Client: The target is KRAB-A domain-containing protein 2 from Protostomia, possibly just one domain of it: MDQADFEFKLRQTLEGKAENAVLQSTTQRDQLLEDLLKINSFGAKSTFDFNLKTRYEVLRVGNADRLIRRRKDPNEDEFKLIASLEEVFGIVKAAHEAIGHGGGKKTIAEVKKRWANITEEACYLFISICEHCHQKKSRKVSNCNRNRK

The starting design is a 93-residue minibinder: GERLIEILEKLISQVEKEEIKSIGEEVLNKLKAGEEVDPENAGMTIEILISTIDLENPEFFEERGYDPEEFFIQVENQKDLDYQIELVEELFQ

Folding the sequences together gives this model.
Amino acid sequence: MDQADFEFKLRQTLEGKAENAVLQSTTQRDQLLEDLLKINSFGAKSTFDFNLKTRYEVLRVGNADRLIRRRKDPNEDEFKLIASLEEVFGIVKAAHEAIGHGGGKKTIAEVKKRWANITEEACYLFISICEHCHQKKSRKVSNCNRNRK
Amino acid sequence: GERLIEILEKLISQVEKEEIKSIGEEVLNKLKAGEEVDPENAGMTIEILISTIDLENPEFFEERGYDPEEFFIQVENQKDLDYQIELVEELFQ
Repeated sequence: MDQADFEFKLRQTLEGKAENAVLQSTTQRDQLLEDLLKINSFGAKSTFDFNLKTRYEVLRVGNADRLIRRRKDPNEDEFKLIASLEEVFGIVKAAHEAIGHGGGKKTIAEVKKRWANITEEACYLFISICEHCHQKKSRKVSNCNRNRK
Repeated sequence: GERLIEILEKLISQVEKEEIKSIGEEVLNKLKAGEEVDPENAGMTIEILISTIDLENPEFFEERGYDPEEFFIQVENQKDLDYQIELVEELFQ
């Protein structure tokens, strides 16, 4: 199972909800970053500006400005990044492998350490197609899993 | 409609920051005056309120079985807004 197939299936899952739900393309996410940089320079004026300002923050991480979930205290060291759709596969794969192909809850917990907007559905989708977990055959991942708890 | 008024009242009541309450109240007052509100503007306002509640009380959504990211949809029309209203109604059940 490759990244393109995962992204296609994830996008199909999202289409069962609002068309613009949860995950944005890298281009869209980068546009939000540019919009927020302008807002930081010139102030919020529109409802759109306030919407971005209440949800997001710009943080310099290494050599790049990154879009993160807004923190209550900007001096706080912990932060959570905003993933694009194209980044989800690699992020979930790395987290799942780091915990030794553990269960869905462990994978979700590992992802949520640094990522704000990757859902349980995306993690379960990855696990459902993970070859290592398929070889175990002891796991069932529910199609269309709406388990909110 | 009355559903939108009801959820806005509930969301505003959960927010502490007065500036954010005022943003929500502006939309609420237009609705109570019988004015139509652009669905995109209403949707963005709901998201402002949701994100502020999450910031002020991080456990609010988890305690109710929700991830706040579920509420951040880009509302473009009334159909999208109706879906978001339904999600907020479920949040307060």

Where does it sit?

Consultant: The binder's third helix lies against a helical stretch of the target bearing T47, F48, F50, N51, T54 and R55. Its fifth helix reaches the target's loop around N20 and A21, with the target's R69, K72 and K112 nearby. Every structure and outcome here is computed, not measured. Each mutant is compared with the template, the best design so far.

Client: The binder's I23, in helix 2, rests on the target's F50. Is binding preserved, improved or reduced following I23Y?

Consultant: Greatly reduced, in the prediction. Tyrosine keeps that contact and hydrogen-bonds to the target's T47, but the binder shifts, losing contacts with the target's R69, R55 and N20. The larger ring probably pushes it out of position.

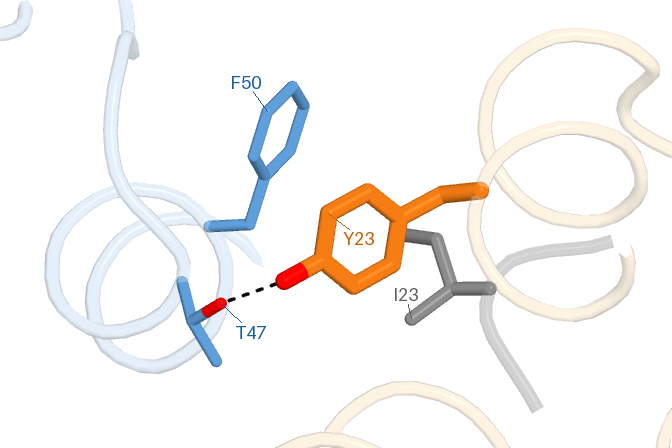
I23Y beside the target's T47 and F50, with the old side chain gray, the new one orange and target residues blue. The close-ups each come from a single predicted structure, whose polar contacts are dashed; the discussion ignores those that don't recur across predictions.

Client: In helix 3, the binder's E47 hydrogen-bonds to the target's N51 and forms a salt bridge with its R55, while I48 lies against its F50 and N51. What consequence does E47K+I48F have?

Consultant: Predicted binding becomes much weaker, with no reliable placement of the binder. Lysine may repel the target's R55, and phenylalanine may crowd its F50; either could be responsible.

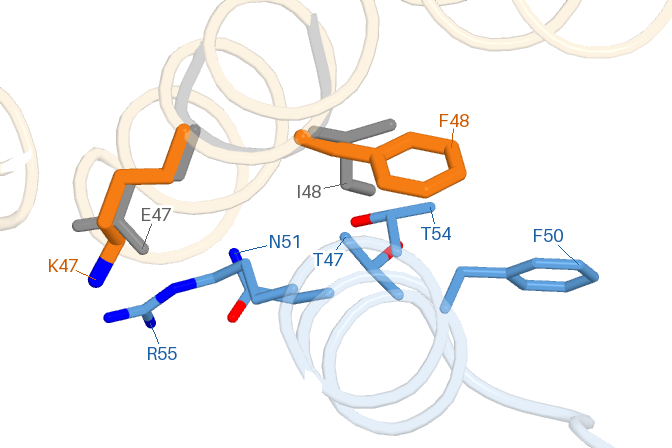
E47K+I48F laid onto the template's pose, with the target's F50, N51 and R55.

Client: The binder's F72, in helix 5, leans on the target's R55. Tell me what F72Y does to affinity.

Consultant: It lowers the predicted affinity. Tyrosine only grazes the target's R55 and R70, and the binder's Q74 loses its backbone hydrogen bond to the target's N20. The added hydroxyl seems to unsettle the packing without finding a partner.

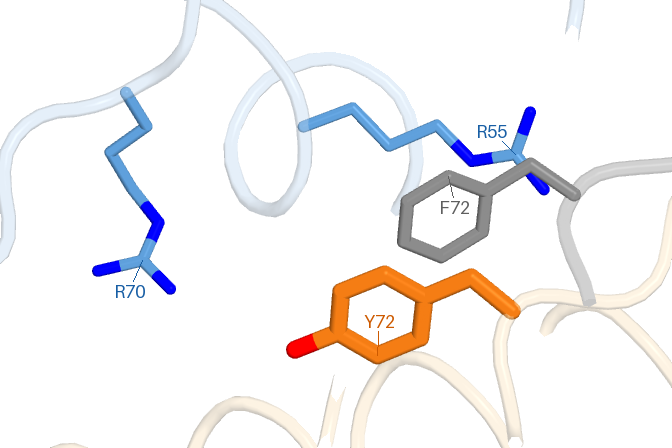
F72Y near the target's R55 and R70.

Client: The binder's I48 touches the target's F50 and N51, and S51 touches its T54. Is I48V+S51A harmful or helpful to the complex?

Consultant: Neither; it is predicted to be roughly neutral, and the template stays. Both smaller side chains keep their partners, though the binder shifts and some contacts elsewhere lapse. The serine hydroxyl appears dispensable.

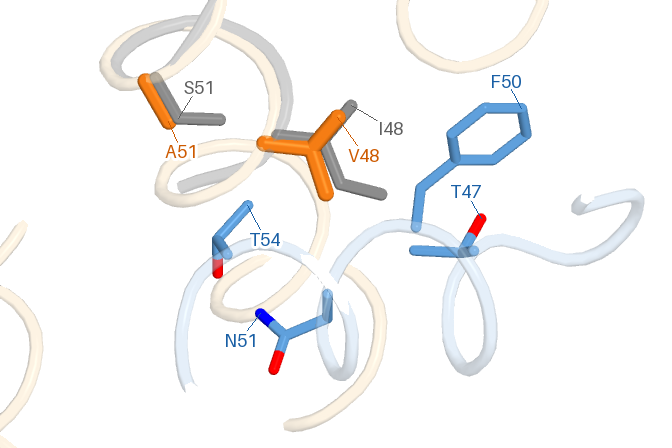
I48V+S51A by the target's F50, N51 and T54, with the old binder laid onto the new pose.

Client: Take the binder's E47 alone, with its bonds to the target's N51 and R55. Does E47Q preserve, improve or reduce binding?

Consultant: It improves predicted binding, so this mutant becomes the template. Glutamine hydrogen-bonds to both residues and also lies against R55. A neutral amide may suit this spot because it keeps polar bonds while costing less to bury than a charge.

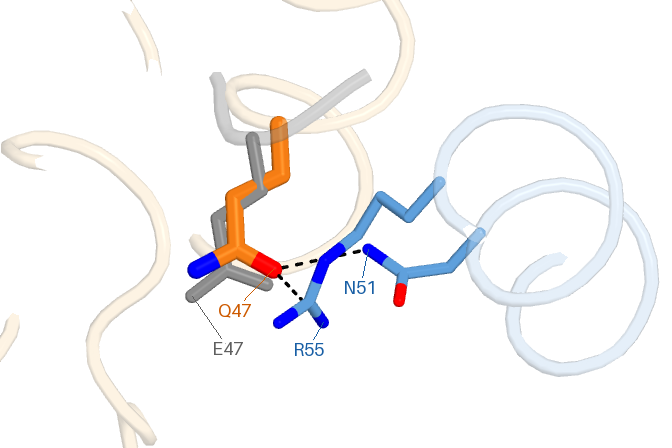
E47Q with the target's N51 and R55.

Client: In this template, the binder's I73, in helix 5, only brushes the target's N20. What follows from I73S?

Consultant: Much weaker binding is predicted. Serine hardly reaches the target's V22, and the binder moves. Its E76 gains a salt bridge to the target's R55, but backbone hydrogen bonds involving the target's N51 and N20 disappear. The residue's own contacts don't explain so large a loss; its hydrophobic bulk may hold the helix in place.

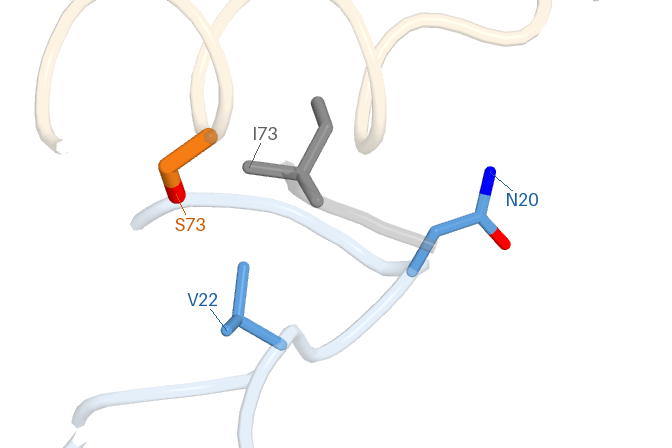
I73S near the target's N20 and V22.

Client: The binder's N41, in helix 3, hydrogen-bonds to the target's T47, and E76, in helix 5, grazes its N20. What does N41H+E76R do to affinity?

Consultant: It leaves predicted affinity about unchanged, so neither replacement is kept. Histidine retains the T47 bond. Arginine bonds to the target's Y56 and N20 backbone, but sits near its similarly charged R55. The binder shifts and its Q47 lets go of that R55, so gains and losses plausibly cancel.

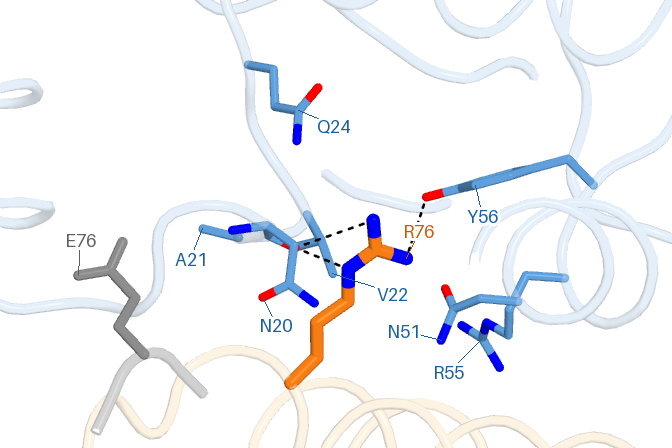
E76R among the target's N20, R55 and Y56, with the old binder laid onto the new pose.

Client: The binder's Q14, in helix 1, has no lasting target contact, and I73 just skims the target's N20. Is Q14H+I73T harmful or helpful?

Consultant: Harmful, by the prediction. Neither new residue holds onto the target, and the shifted binder gains some packing but loses polar bonds to the target's R55 and R69. Given the serine result, I suspect the smaller, polar residue at 73, though Q14H may contribute.

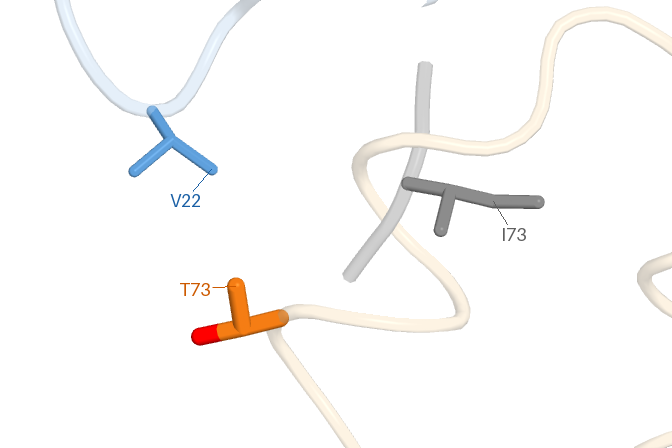
I73T near the target's V22, with the old binder laid onto the new pose.

Client: The binder's loop residue P58 rests on the target's K72, and its E69, in helix 5, pairs with the target's R69. How does binding fare after P58L+E69K?

Consultant: It is predicted to be sharply reduced, and no dependable pose emerges. Lysine brings positive charge to a basic patch, while losing proline may loosen the loop. Their effects can't be separated.

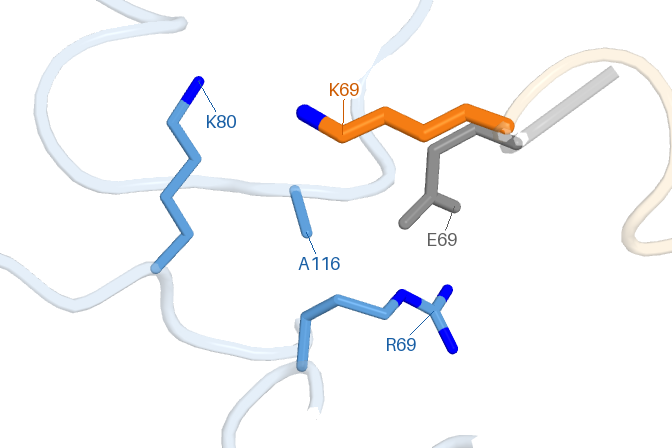
E69K laid onto the template's pose, with the target's R69, K80 and A116.

Client: The binder's E76 grazes the target's N20, and its loop residue Q78 has no stable partner. What consequence does E76Q+Q78E have?

Consultant: Predicted binding becomes stronger, and both replacements enter the template. Q76 hydrogen-bonds to the target's N20 backbone and R55, and nestles against its A21 and V22. E78 only brushes the target's A18. The binder shifts, and its Q47 and F72 release that R55. Glutamine, which both donates and accepts hydrogen bonds, is the likelier contributor, though it isn't isolated.

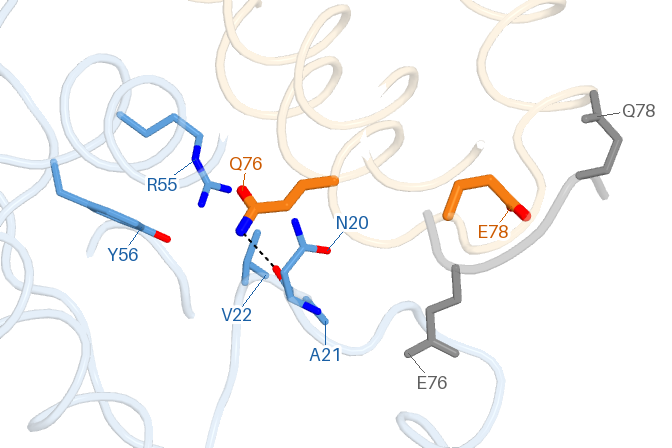
E76Q+Q78E with the target's N20, A21, V22 and R55, the old binder laid onto the new pose.

Client: The binder's Q76 now links the target's N20 and R55, and its loop residue K79 lies along the target's G16, K17 and A18. Tell me what Q76K+K79E does to affinity.

Consultant: It lowers it, as modelled. K76 keeps only a contact with the target's A21, and E79 has no steady partner. Salt bridges rearrange elsewhere, apparently without making up for the lost grip on the target's loop.

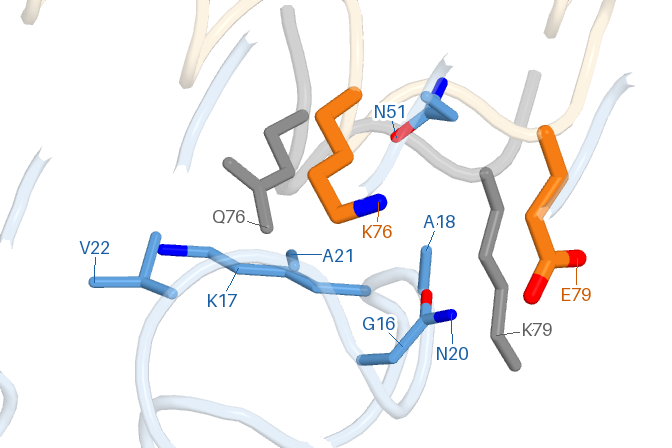
Q76K+K79E along the target's G16, K17, A18, N20 and A21.

Client: The binder's I23 touches the target's F50. Its M44, in helix 3, sits on the target's T47 and F48, with a backbone hydrogen bond to N51. Does I23F+M44W harm or help?

Consultant: It is predicted to do great harm. F23 reaches the target's T47 and F50, and W44 its N20, T47 and F48. But the N51 bond is gone, as is the one from the binder's Q76 to the target's R55. The rings may be too bulky, echoing I23Y.

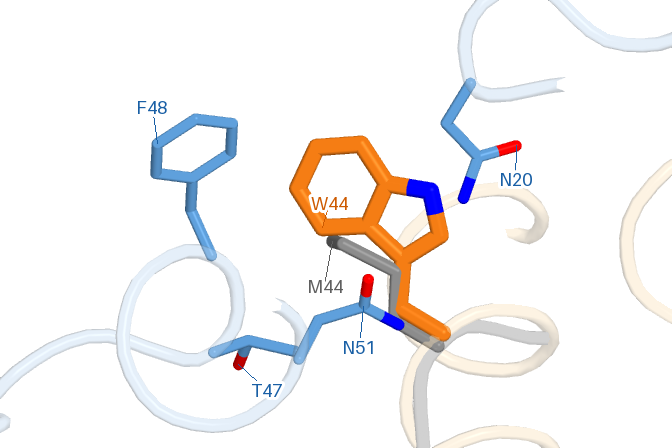
M44W among the target's N20, T47, F48 and N51.

Client: Consider the binder's Q76 alone, bonded to the target's N20 backbone and R55. Is binding preserved, improved or reduced with Q76F?

Consultant: Reduced, in the prediction. Phenylalanine still meets the target's V22 and R55 but cannot make either hydrogen bond. This single replacement suggests that packing alone is not enough here.

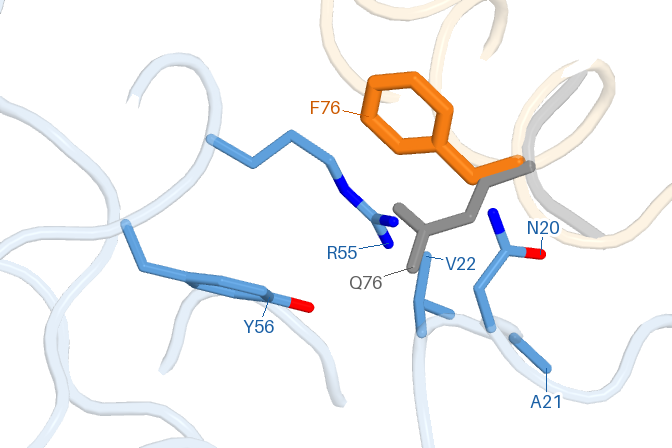
Q76F with the target's N20, A21, V22 and R55.

Client: The binder's I48 sits against the target's T47, F50 and N51, while F72 now has no regular contact. What does I48H+F72Y mean for binding?

Consultant: It is expected to become far weaker. H48 keeps the target's F50 and N51 but not T47, and Y72 bonds to its N51 and touches R55. The binder's E19 and I20 leave the target's F50, and N41 loses its T47 bond. A polar ring probably fits poorly where isoleucine or valine serves, but F72Y was also unfavorable alone.

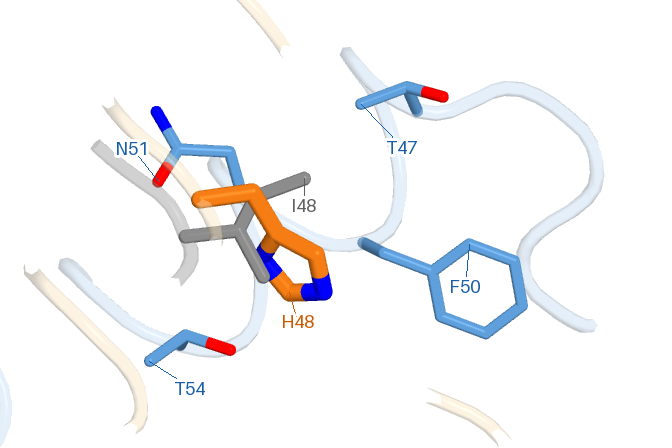
I48H beside the target's T47, F50, N51 and T54.

Client: The binder's P58 just reaches the target's K72. Its E70, in helix 5, forms a salt bridge with the target's K112 but lies near the like-charged E120. What happens to affinity with P58E+E70R?

Consultant: Predicted affinity drops steeply, leaving no trustworthy pose. Arginine could repel the target's K112. However, this mutant shares the loss of proline with P58L+E69K, so the loop is also suspect.

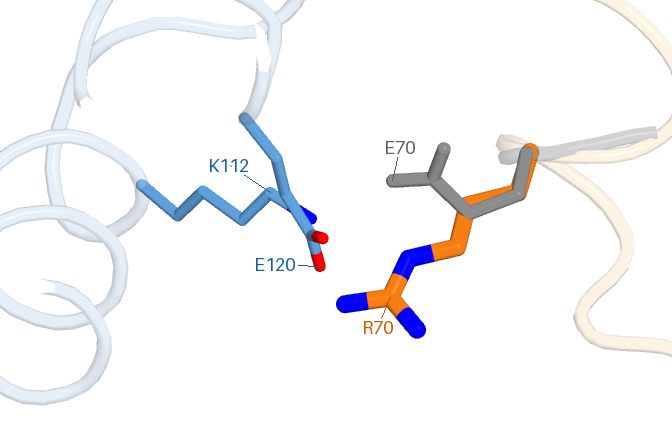
E70R laid onto the template's pose, with the target's K112 and E120.

Client: The binder's L55, in helix 3, contacts the target's R70 and K72, and its E69 now pairs with the target's K80. Is L55F+E69A harmful or helpful?

Consultant: Helpful, according to the prediction, and this becomes the template. F55 keeps both partners, perhaps offering a broader face to their long, positively charged side chains. A69 gives up the salt bridge and only skims the target's R69, so that bridge seems expendable. Neither replacement can take sole credit.

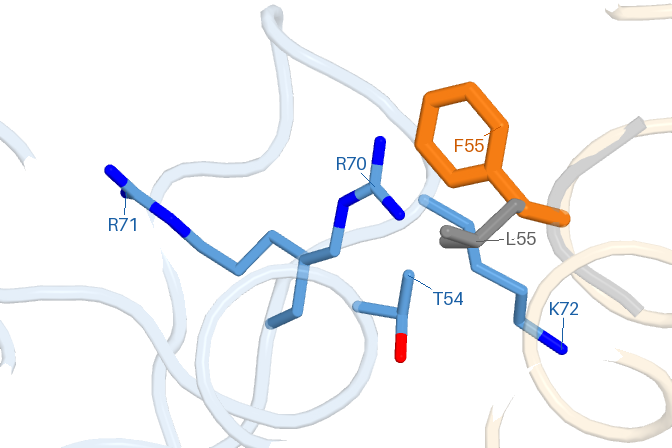
L55F with the target's T54, R70, R71 and K72.

Client: The binder's N41 hydrogen-bonds to the target's T47, and Q47 to its N51. Does N41S+Q47Y preserve, improve or reduce binding?

Consultant: It greatly reduces predicted binding, and the binder finds no convincing position. Serine may be too short to reach the target's T47, and tyrosine too large beside its N51. The template stays.

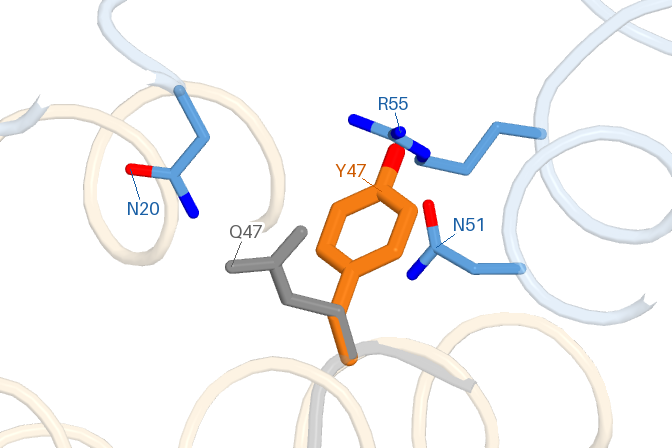
Q47Y with the target's N20, N51 and R55.

Client: Which design comes out best overall?

Consultant: The one carrying E47Q+L55F+E69A+E76Q+Q78E. It is predicted to bind far better than the start, with a confidently modelled interface. Its sequence is: GERLIEILEKLISQVEKEEIKSIGEEVLNKLKAGEEVDPENAGMTIQILISTIDFENPEFFEERGYDPAEFFIQVQNEKDLDYQIELVEELFQ

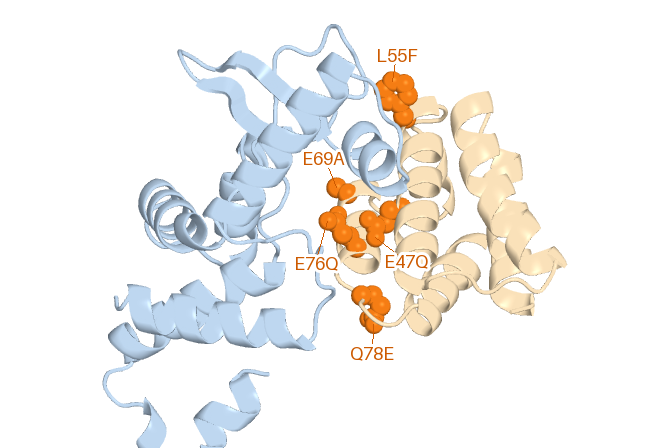
The final complex, with the target pale blue, the binder pale orange and side chains that differ from the start as orange spheres.

Client: So what does this target want from a binder?

Consultant: The predictions favor ring-free hydrophobic side chains against the target's T47, F48 and F50, supplied by the binder's I23, M44 and I48. They favor neutral amides for hydrogen bonding: the binder's N41 to the target's T47, Q47 to its N51, and Q76 to its N20 backbone and R55. Binder position 51 can stay small against the target's T54, while 73 seems to need hydrophobic bulk near its V22.

The binder's N77 and K79 hold the target's loop around K17 and A18. At the basic edge, the binder's F55 lies against the target's R70 and K72, while D54 and E70 form salt bridges with its K72 and K112, respectively.

The predictions disfavor tyrosine at binder positions 23 and 72, serine at 73 and phenylalanine at 76. Less certainly, since these came in pairs, avoid rings at 44, 47 and 48, positive charge at 47, 69 and 70, and replacing P58.